# Shaping a minibinder for a class I SAM-dependent methyltransferase

The target was a class I SAM-dependent methyltransferase from Actinomycetes.

Target sequence: MSGTHGLEGPVEPASPDPGYFDESYYETNGQLGDRPALRFYVRLVQRYGAAGPYFDFGCGTGHLLRRLSVLGPASGFEISEFSAARARETAPGCTVATSMDDIPDNSIRTLTAVHVVEHVDDATADRIIEVWRRALLPGGRLLVVTPDLGGRAHKMLGESWDGFSDPTHINLKSHGQWRRFFADRGLEVVVEGSDGMWNPPYADGARMWEGARFSVPAFVQFLAGRLLVPPGSGESSIFVLESR

Starting minibinder: MTEVEREILELAREIAGSSNTILSMRVVLLGSRYYARAKLRDRRGRRSMLALVLVKDKRGRVQVEMHNPGDLD

All structures and binding effects here were computed rather than measured, and they may be mistaken.

## Candidate 1

With glycine 31 to tryptophan, arginine 33 to serine and tyrosine 35 to histidine in place, predicted binding was far weaker than for the starting design. On the binder's second strand, Arg33 had rested against target Asp17, and Tyr35 against target Pro167, Thr168 and Ile170; loop residue Gly31 had no steady partner. No reliable pose emerged. A smaller, more polar ring may have covered that patch poorly, though any of the replacements could have contributed.

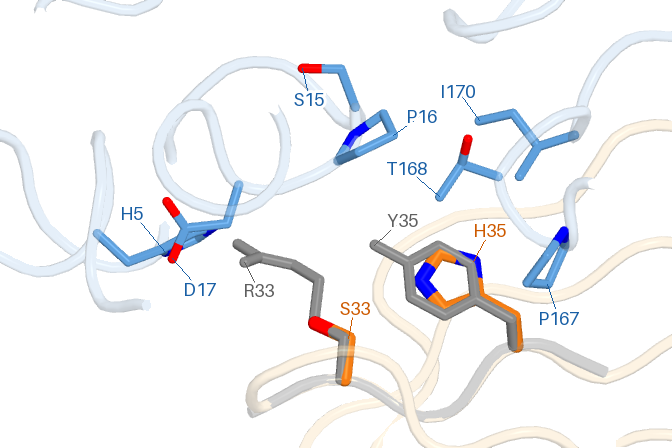
Tyrosine 35 to histidine and arginine 33 to serine, overlaid on the earlier pose near target Asp17, Pro167 and Ile170, with old side chains gray, new ones orange and target residues blue. Only one of the repeated predictions is pictured each time, with dashes for its possible hydrogen bonds; a bond that most other predictions lack is treated as absent in the text.

## Candidate 2

Introduced into the current lead, still the starting design, arginine 37 to methionine produced a large predicted loss in binding. From the second strand, Arg37 had hydrogen-bonded to the backbone of target Phe164, Asp166 and His169, while lying against Phe164. Methionine's side chain cannot donate those bonds, which probably explains why the candidate found no convincing pose.

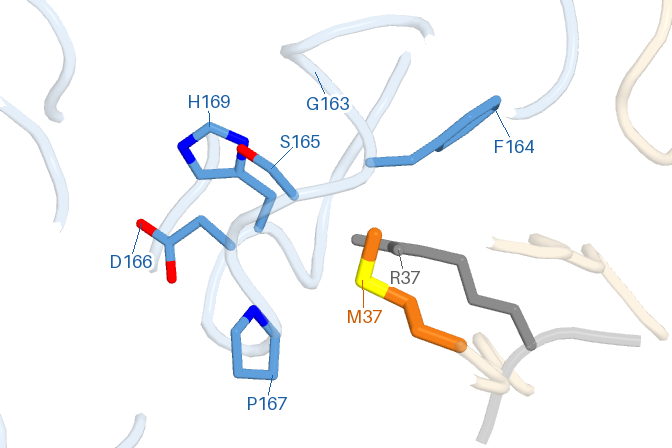
Arginine 37 to methionine beside target Phe164, Asp166 and His169.

## Candidate 3

Glutamate 65 to tryptophan with asparagine 68 to isoleucine was expected to weaken binding. On the binder's fourth strand, Glu65 had only grazed target Ala14, whereas Asn68 had touched target Asp121 and Asn171 and hydrogen-bonded to the backbone of Ile170. The new pose was uncertain. Isoleucine may have suited that polar site badly, but the bulky tryptophan was also a suspect.

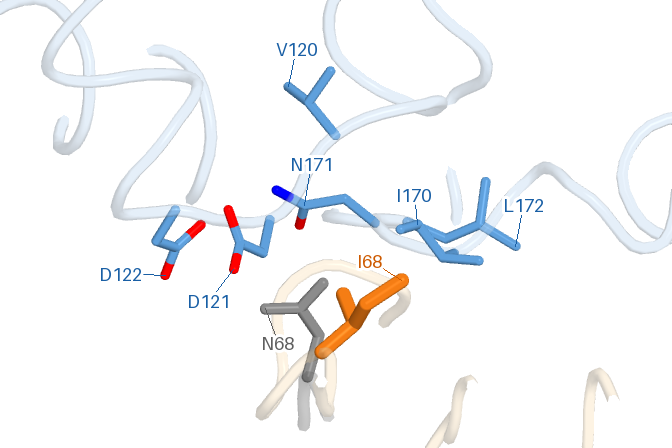
Asparagine 68 to isoleucine, overlaid on the earlier pose near target Asp121, Ile170 and Asn171.

## Candidate 4

For leucine 30 to lysine with arginine 37 to asparagine, the predicted effect was unfavorable, and no dependable pose remained. Leu30, on the binder's first strand, had nestled against target Tyr20 and Pro167. Lysine brought charge to that greasy spot, while asparagine was probably too short to reproduce Arg37's bonds to the target backbone.

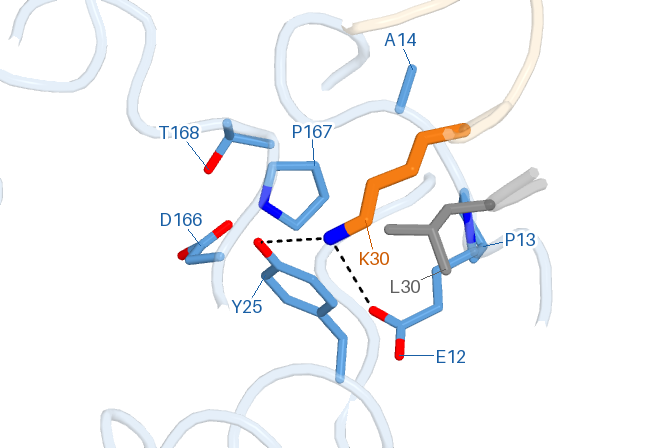
Leucine 30 to lysine near target Asp166, Pro167 and Thr168.

## Candidate 5

As for leucine 30 to valine, modelled binding was essentially unaffected. The shorter side chain lost target Tyr20 and only brushed Pro167, but the pose shifted and binder Asn68 gained a hydrogen bond to the backbone of target Asp122. The changes may have offset each other. The starting design remained the current lead.

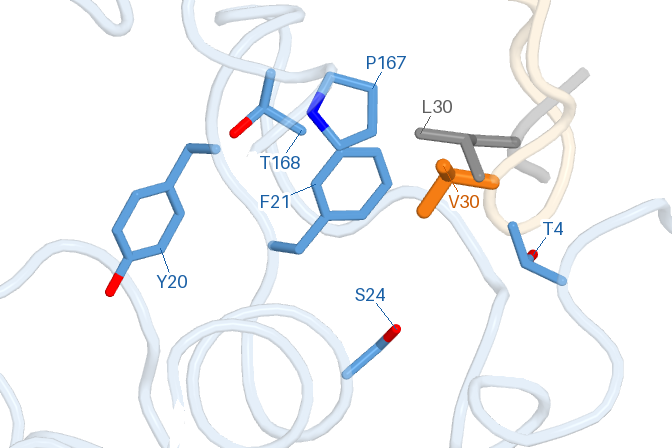
Leucine 30 to valine near target Tyr20 and Pro167.

## Candidate 6

What leucine 72 to tyrosine did to predicted binding was leave it about as it was. The binder adopted a different pose, yet this loop position still leaned on target Leu149. The larger ring offered no evident advantage and was not kept.

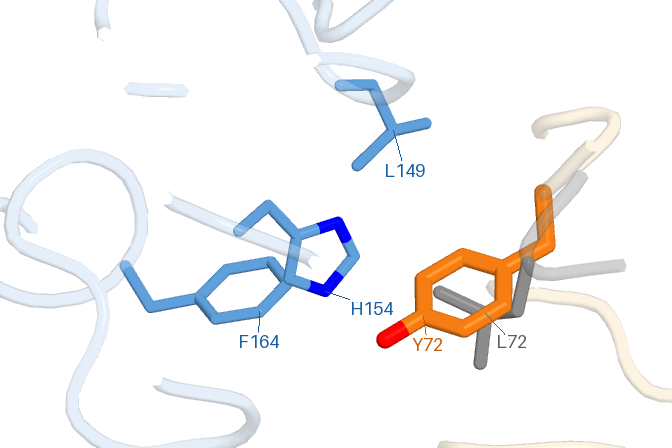
Leucine 72 to tyrosine near target Leu149, His154 and Phe164, with the old binder overlaid on the new pose.

## Candidate 7

With leucine 54 to alanine and methionine 66 to glutamine, the target was predicted to be engaged less well than by the current lead. Binder Met66, on the fourth strand, had fitted against target Ala14, Asp121 and Ile170; Leu54, on the third, had no lasting contact. The candidate could not be placed reliably. Glutamine may have weakened a nonpolar contact, or alanine may have loosened the binder's fold.

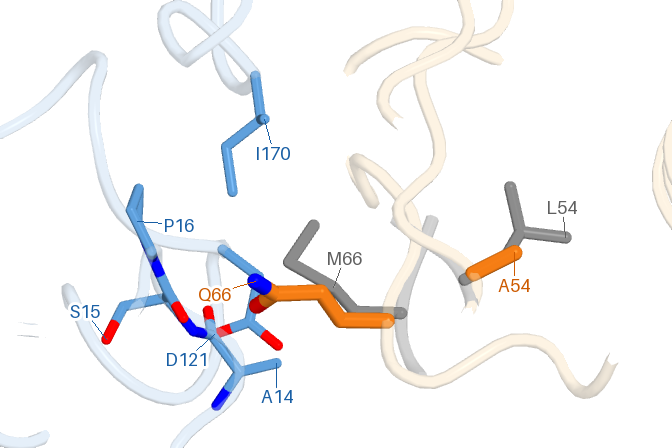
Methionine 66 to glutamine and leucine 54 to alanine, overlaid on the earlier pose near target Ala14, Asp121 and Ile170.

## Candidate 8

Added to the current lead, arginine 26 to lysine, tyrosine 35 to histidine and glycine 70 to aspartate caused a large computed loss in binding, with no trustworthy pose. In the binder, first-strand Arg26 had formed a salt bridge with target Glu159, and fourth-strand Gly70 had skimmed target Leu149 and Leu172. Lysine kept the positive charge, but aspartate put a negative one near those leucines. His35, replacing the ring over target Pro167, was again implicated without being isolated.

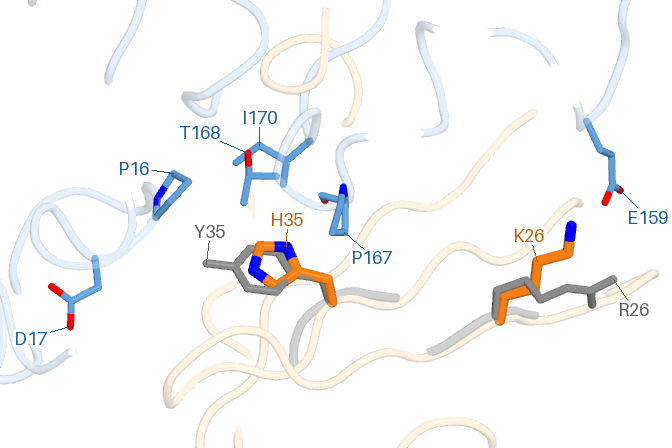
Arginine 26 to lysine and tyrosine 35 to histidine, overlaid on the earlier pose near target Glu159, Pro167 and Ile170.

## Candidate 9

Asparagine 68 to glutamine with aspartate 71 to tyrosine was predicted to strengthen binding greatly. Binder Asn68 had bonded to the backbone of target Ile170; the longer Gln68 instead hydrogen-bonded to both the backbone and side chain of target Asp122, while touching Asp121, Ile170 and Asn171. In the binder's loop, Asp71 had bonded to target Gln177, and Tyr71 did so through its backbone.

As the pose shifted, binder Met49 met target Leu149 and binder Asp73 bonded to target Ser174. Glutamine's reach was a plausible cause, although neither replacement was tested alone. Both entered the current lead.

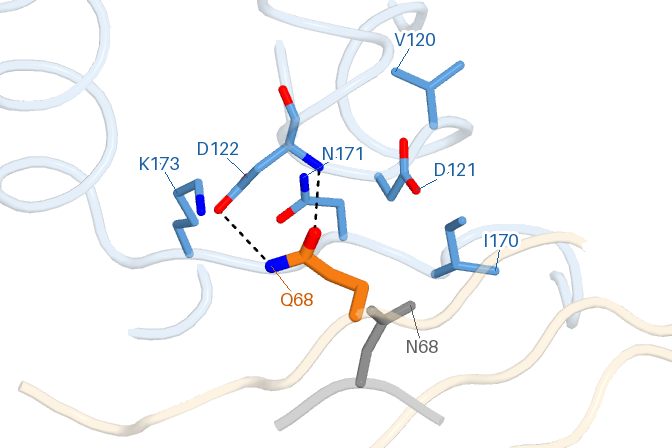
Asparagine 68 to glutamine among target Asp121, Asp122, Ile170 and Asn171.

## Candidate 10

The forecast for glutamate 5 to methionine, methionine 25 to isoleucine and arginine 26 to leucine was strongly unfavorable, and the pose became uncertain. Neither Glu5 in the binder's helix nor Met25 on its first strand had held the target steadily, and Arg26 by then only grazed target Phe164. These contacts did not explain the loss.

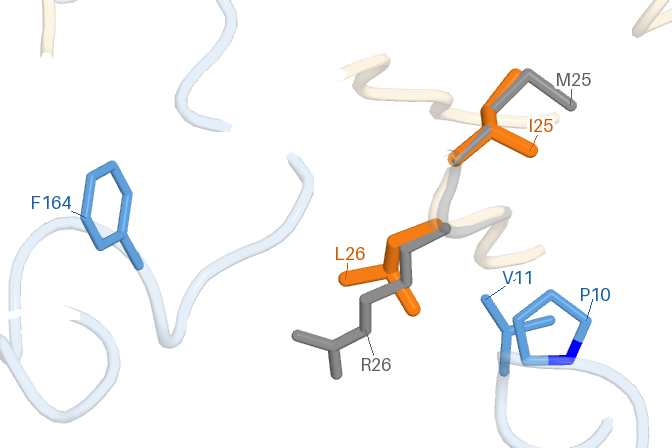
Arginine 26 to leucine and methionine 25 to isoleucine, overlaid on the earlier pose near target Pro10, Val11 and Phe164.

## Candidate 11

In the case of serine 32 to asparagine, lysine 39 to arginine and leucine 72 to threonine, predicted binding held about level. Despite a shifted pose, the binder's second-strand Arg39 preserved lysine's salt bridge with target Glu159, and Thr72 kept leucine's contact with target Leu149. Loop position 32 still had no steady partner. None was carried forward.

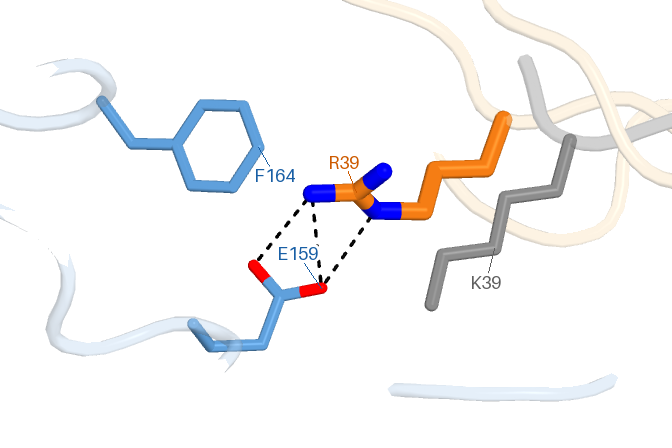
Lysine 39 to arginine beside target Glu159 and Phe164.

## Candidate 12

What valine 28 to isoleucine, serine 32 to glutamine and glutamine 68 to methionine did to modelled binding was weaken it sharply. The binder's first-strand position 28 stayed against target Pro167, and position 32 remained unengaged. Met68 touched target Asp121 and Asp122 but lost glutamine's hydrogen bonds and its contacts with Ile170 and Asn171.

The pose moved, separating binder Arg37 from the backbone of target Asp166, binder Met49 from target Leu149, and binder Tyr71 from its bond to target Gln177. Losing the amide seemed the likeliest cause, though it was not isolated.

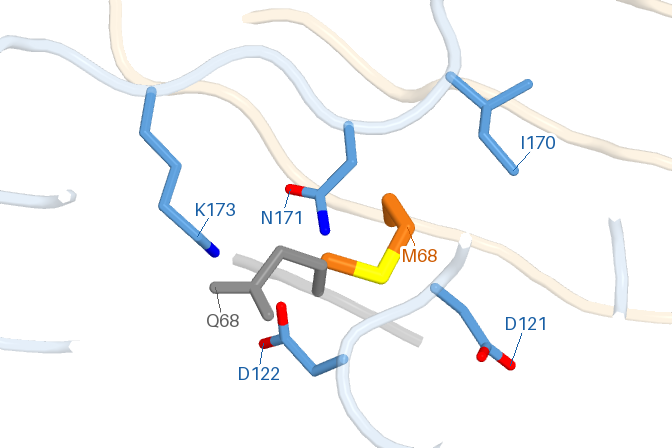
Glutamine 68 to methionine near target Asp121, Asp122 and Asn171.

## Candidate 13

With arginine 26 to aspartate, arginine 37 to asparagine and tyrosine 71 to histidine, expected binding fell far below the current lead's. No credible pose survived. The candidate gave up Arg37's grip on the target backbone, a plausible cause, but also reversed a charge near target Phe164 and altered the residue whose backbone had bonded to target Gln177.

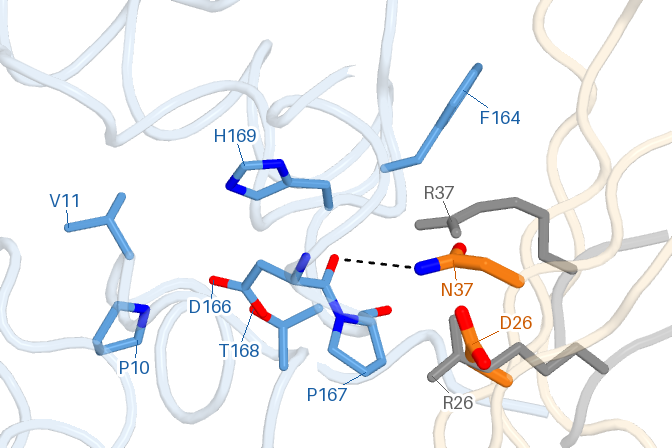
Arginine 37 to asparagine and arginine 26 to aspartate near target Phe164, Asp166 and His169.

## Candidate 14

Placed in the current lead, lysine 58 to arginine produced a predicted gain in binding and was kept. Neither side chain at this binder loop position touched the target consistently. The pose shifted and binder Asp73 lost its bond to target Ser174, so the contacts left the gain unexplained.

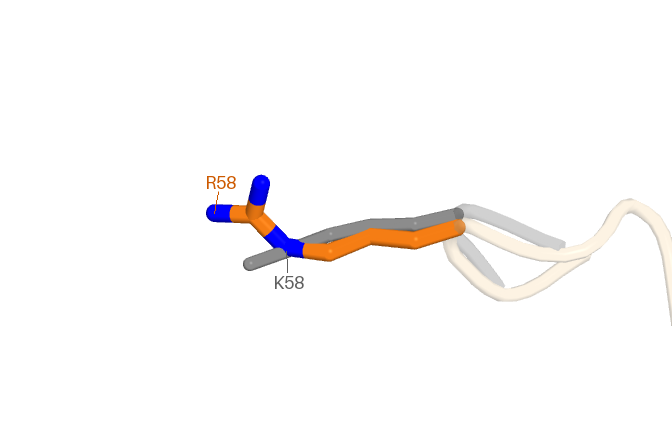
Lysine 58 to arginine, with the old binder overlaid on the new pose and no target residue close enough to show.

## Candidate 15

Valine 28 to isoleucine with tyrosine 71 to phenylalanine was expected to reduce binding. Binder Ile28 retained valine's contact with target Pro167. Binder Tyr71 had by then only brushed target Leu149 and Gln177, while Phe71 made a backbone hydrogen bond to Gln177 in a shifted pose. Those contacts gave no clear reason for the decline.

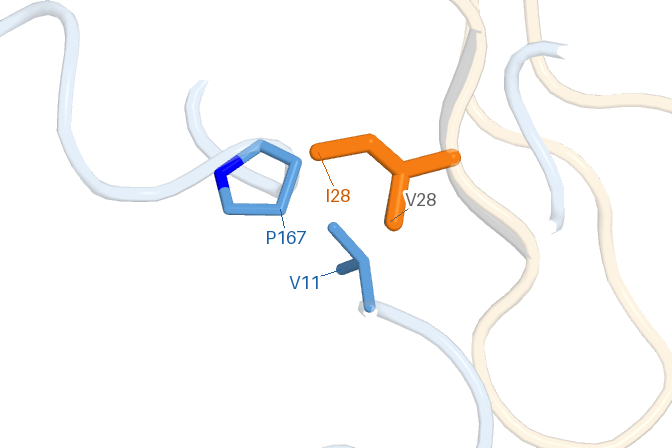
Valine 28 to isoleucine near target Val11 and Pro167, with the old binder overlaid on the new pose.

## Candidate 16

For valine 64 to serine, the computed effect on binding was unfavorable. The pose moved, although neither residue had a steady target contact. Valine favors strands more than serine does, so the binder's fourth strand may have lost some support.

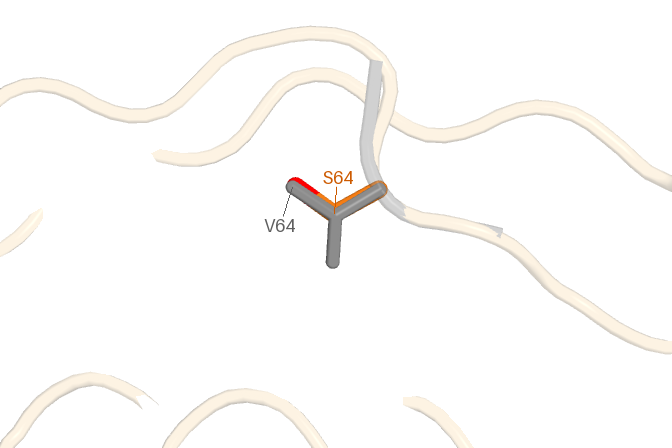
Valine 64 to serine, with the old binder overlaid on the new pose and no target residue near enough to draw.

## Candidate 17

On the matter of glutamate 7 to glutamine, proline 69 to arginine and glycine 70 to methionine, predicted binding improved. Binder positions 7, in the helix, and 69, on the fourth strand, had no steady target contact before or after. Where Gly70 had merely skimmed target Leu172, Met70 lay across Ile170, Asn171 and Leu172.

In the shifted pose, binder Met66 reached target Val120 and binder Gln68 bonded to target Asn171, while binder Arg37 stopped resting on target Phe164 and binder Met49 left target Leu149. Methionine's added nonpolar surface may have helped, as might removing proline from a strand. All three replacements were kept.

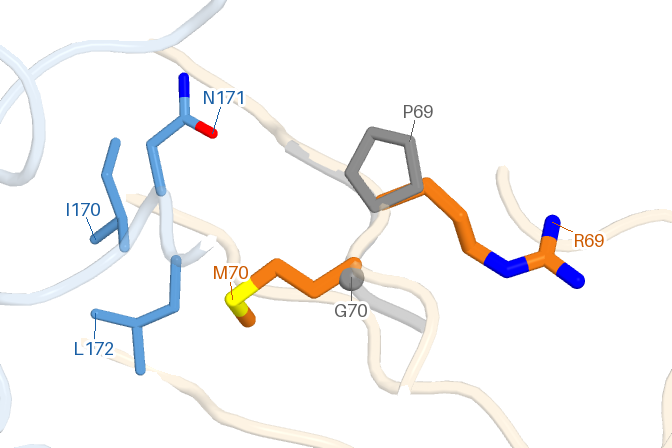
Glycine 70 to methionine and proline 69 to arginine near target Ile170, Asn171 and Leu172, with the old binder overlaid on the new pose.

## What the predictions favor

Candidate 17 was the best design overall, with a confidently modelled interface and far better predicted binding than the start. It carried Gln7, Arg58, Gln68, Arg69, Met70 and Tyr71.

Final sequence: MTEVERQILELAREIAGSSNTILSMRVVLLGSRYYARAKLRDRRGRRSMLALVLVKDRRGRVQVEMHQRMYLD

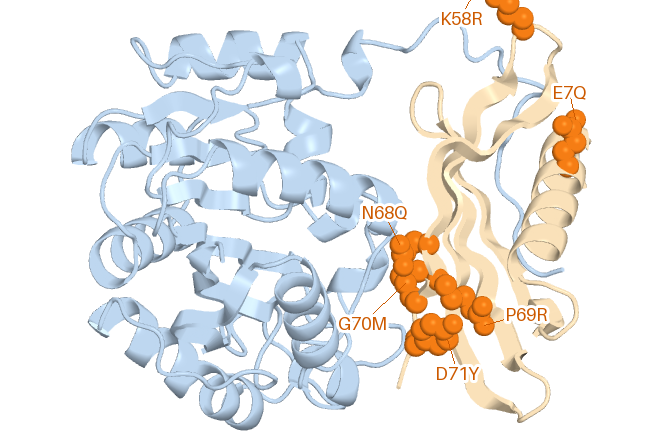
The final complex, with the target pale blue, the binder pale orange and side chains that differ from the start as orange spheres.

The predictions favored a binder sheet covering the target loop from Phe164 to Leu172. Binder Val28, Leu30 and Tyr35 covered target Pro167, while binder Tyr35, Ala51, Val53, Met66 and Met70 gathered around target Ile170, suggesting a need for largely nonpolar side chains there.

The favored polar anchors on the binder were arginine at 37, bonding to the target loop's backbone, and glutamine at 68, bonding to target Asp122 and Asn171. Either lysine or arginine at binder position 39 paired with target Glu159, and position 72 tolerated varied side chains against target Leu149.

The predictions argued most clearly against replacing binder Arg37, and also against serine at 64. Nonpolar residues at 68, histidine at 35, isoleucine at 28 and glutamine at 66 looked worth avoiding too, though each was seen only alongside other replacements.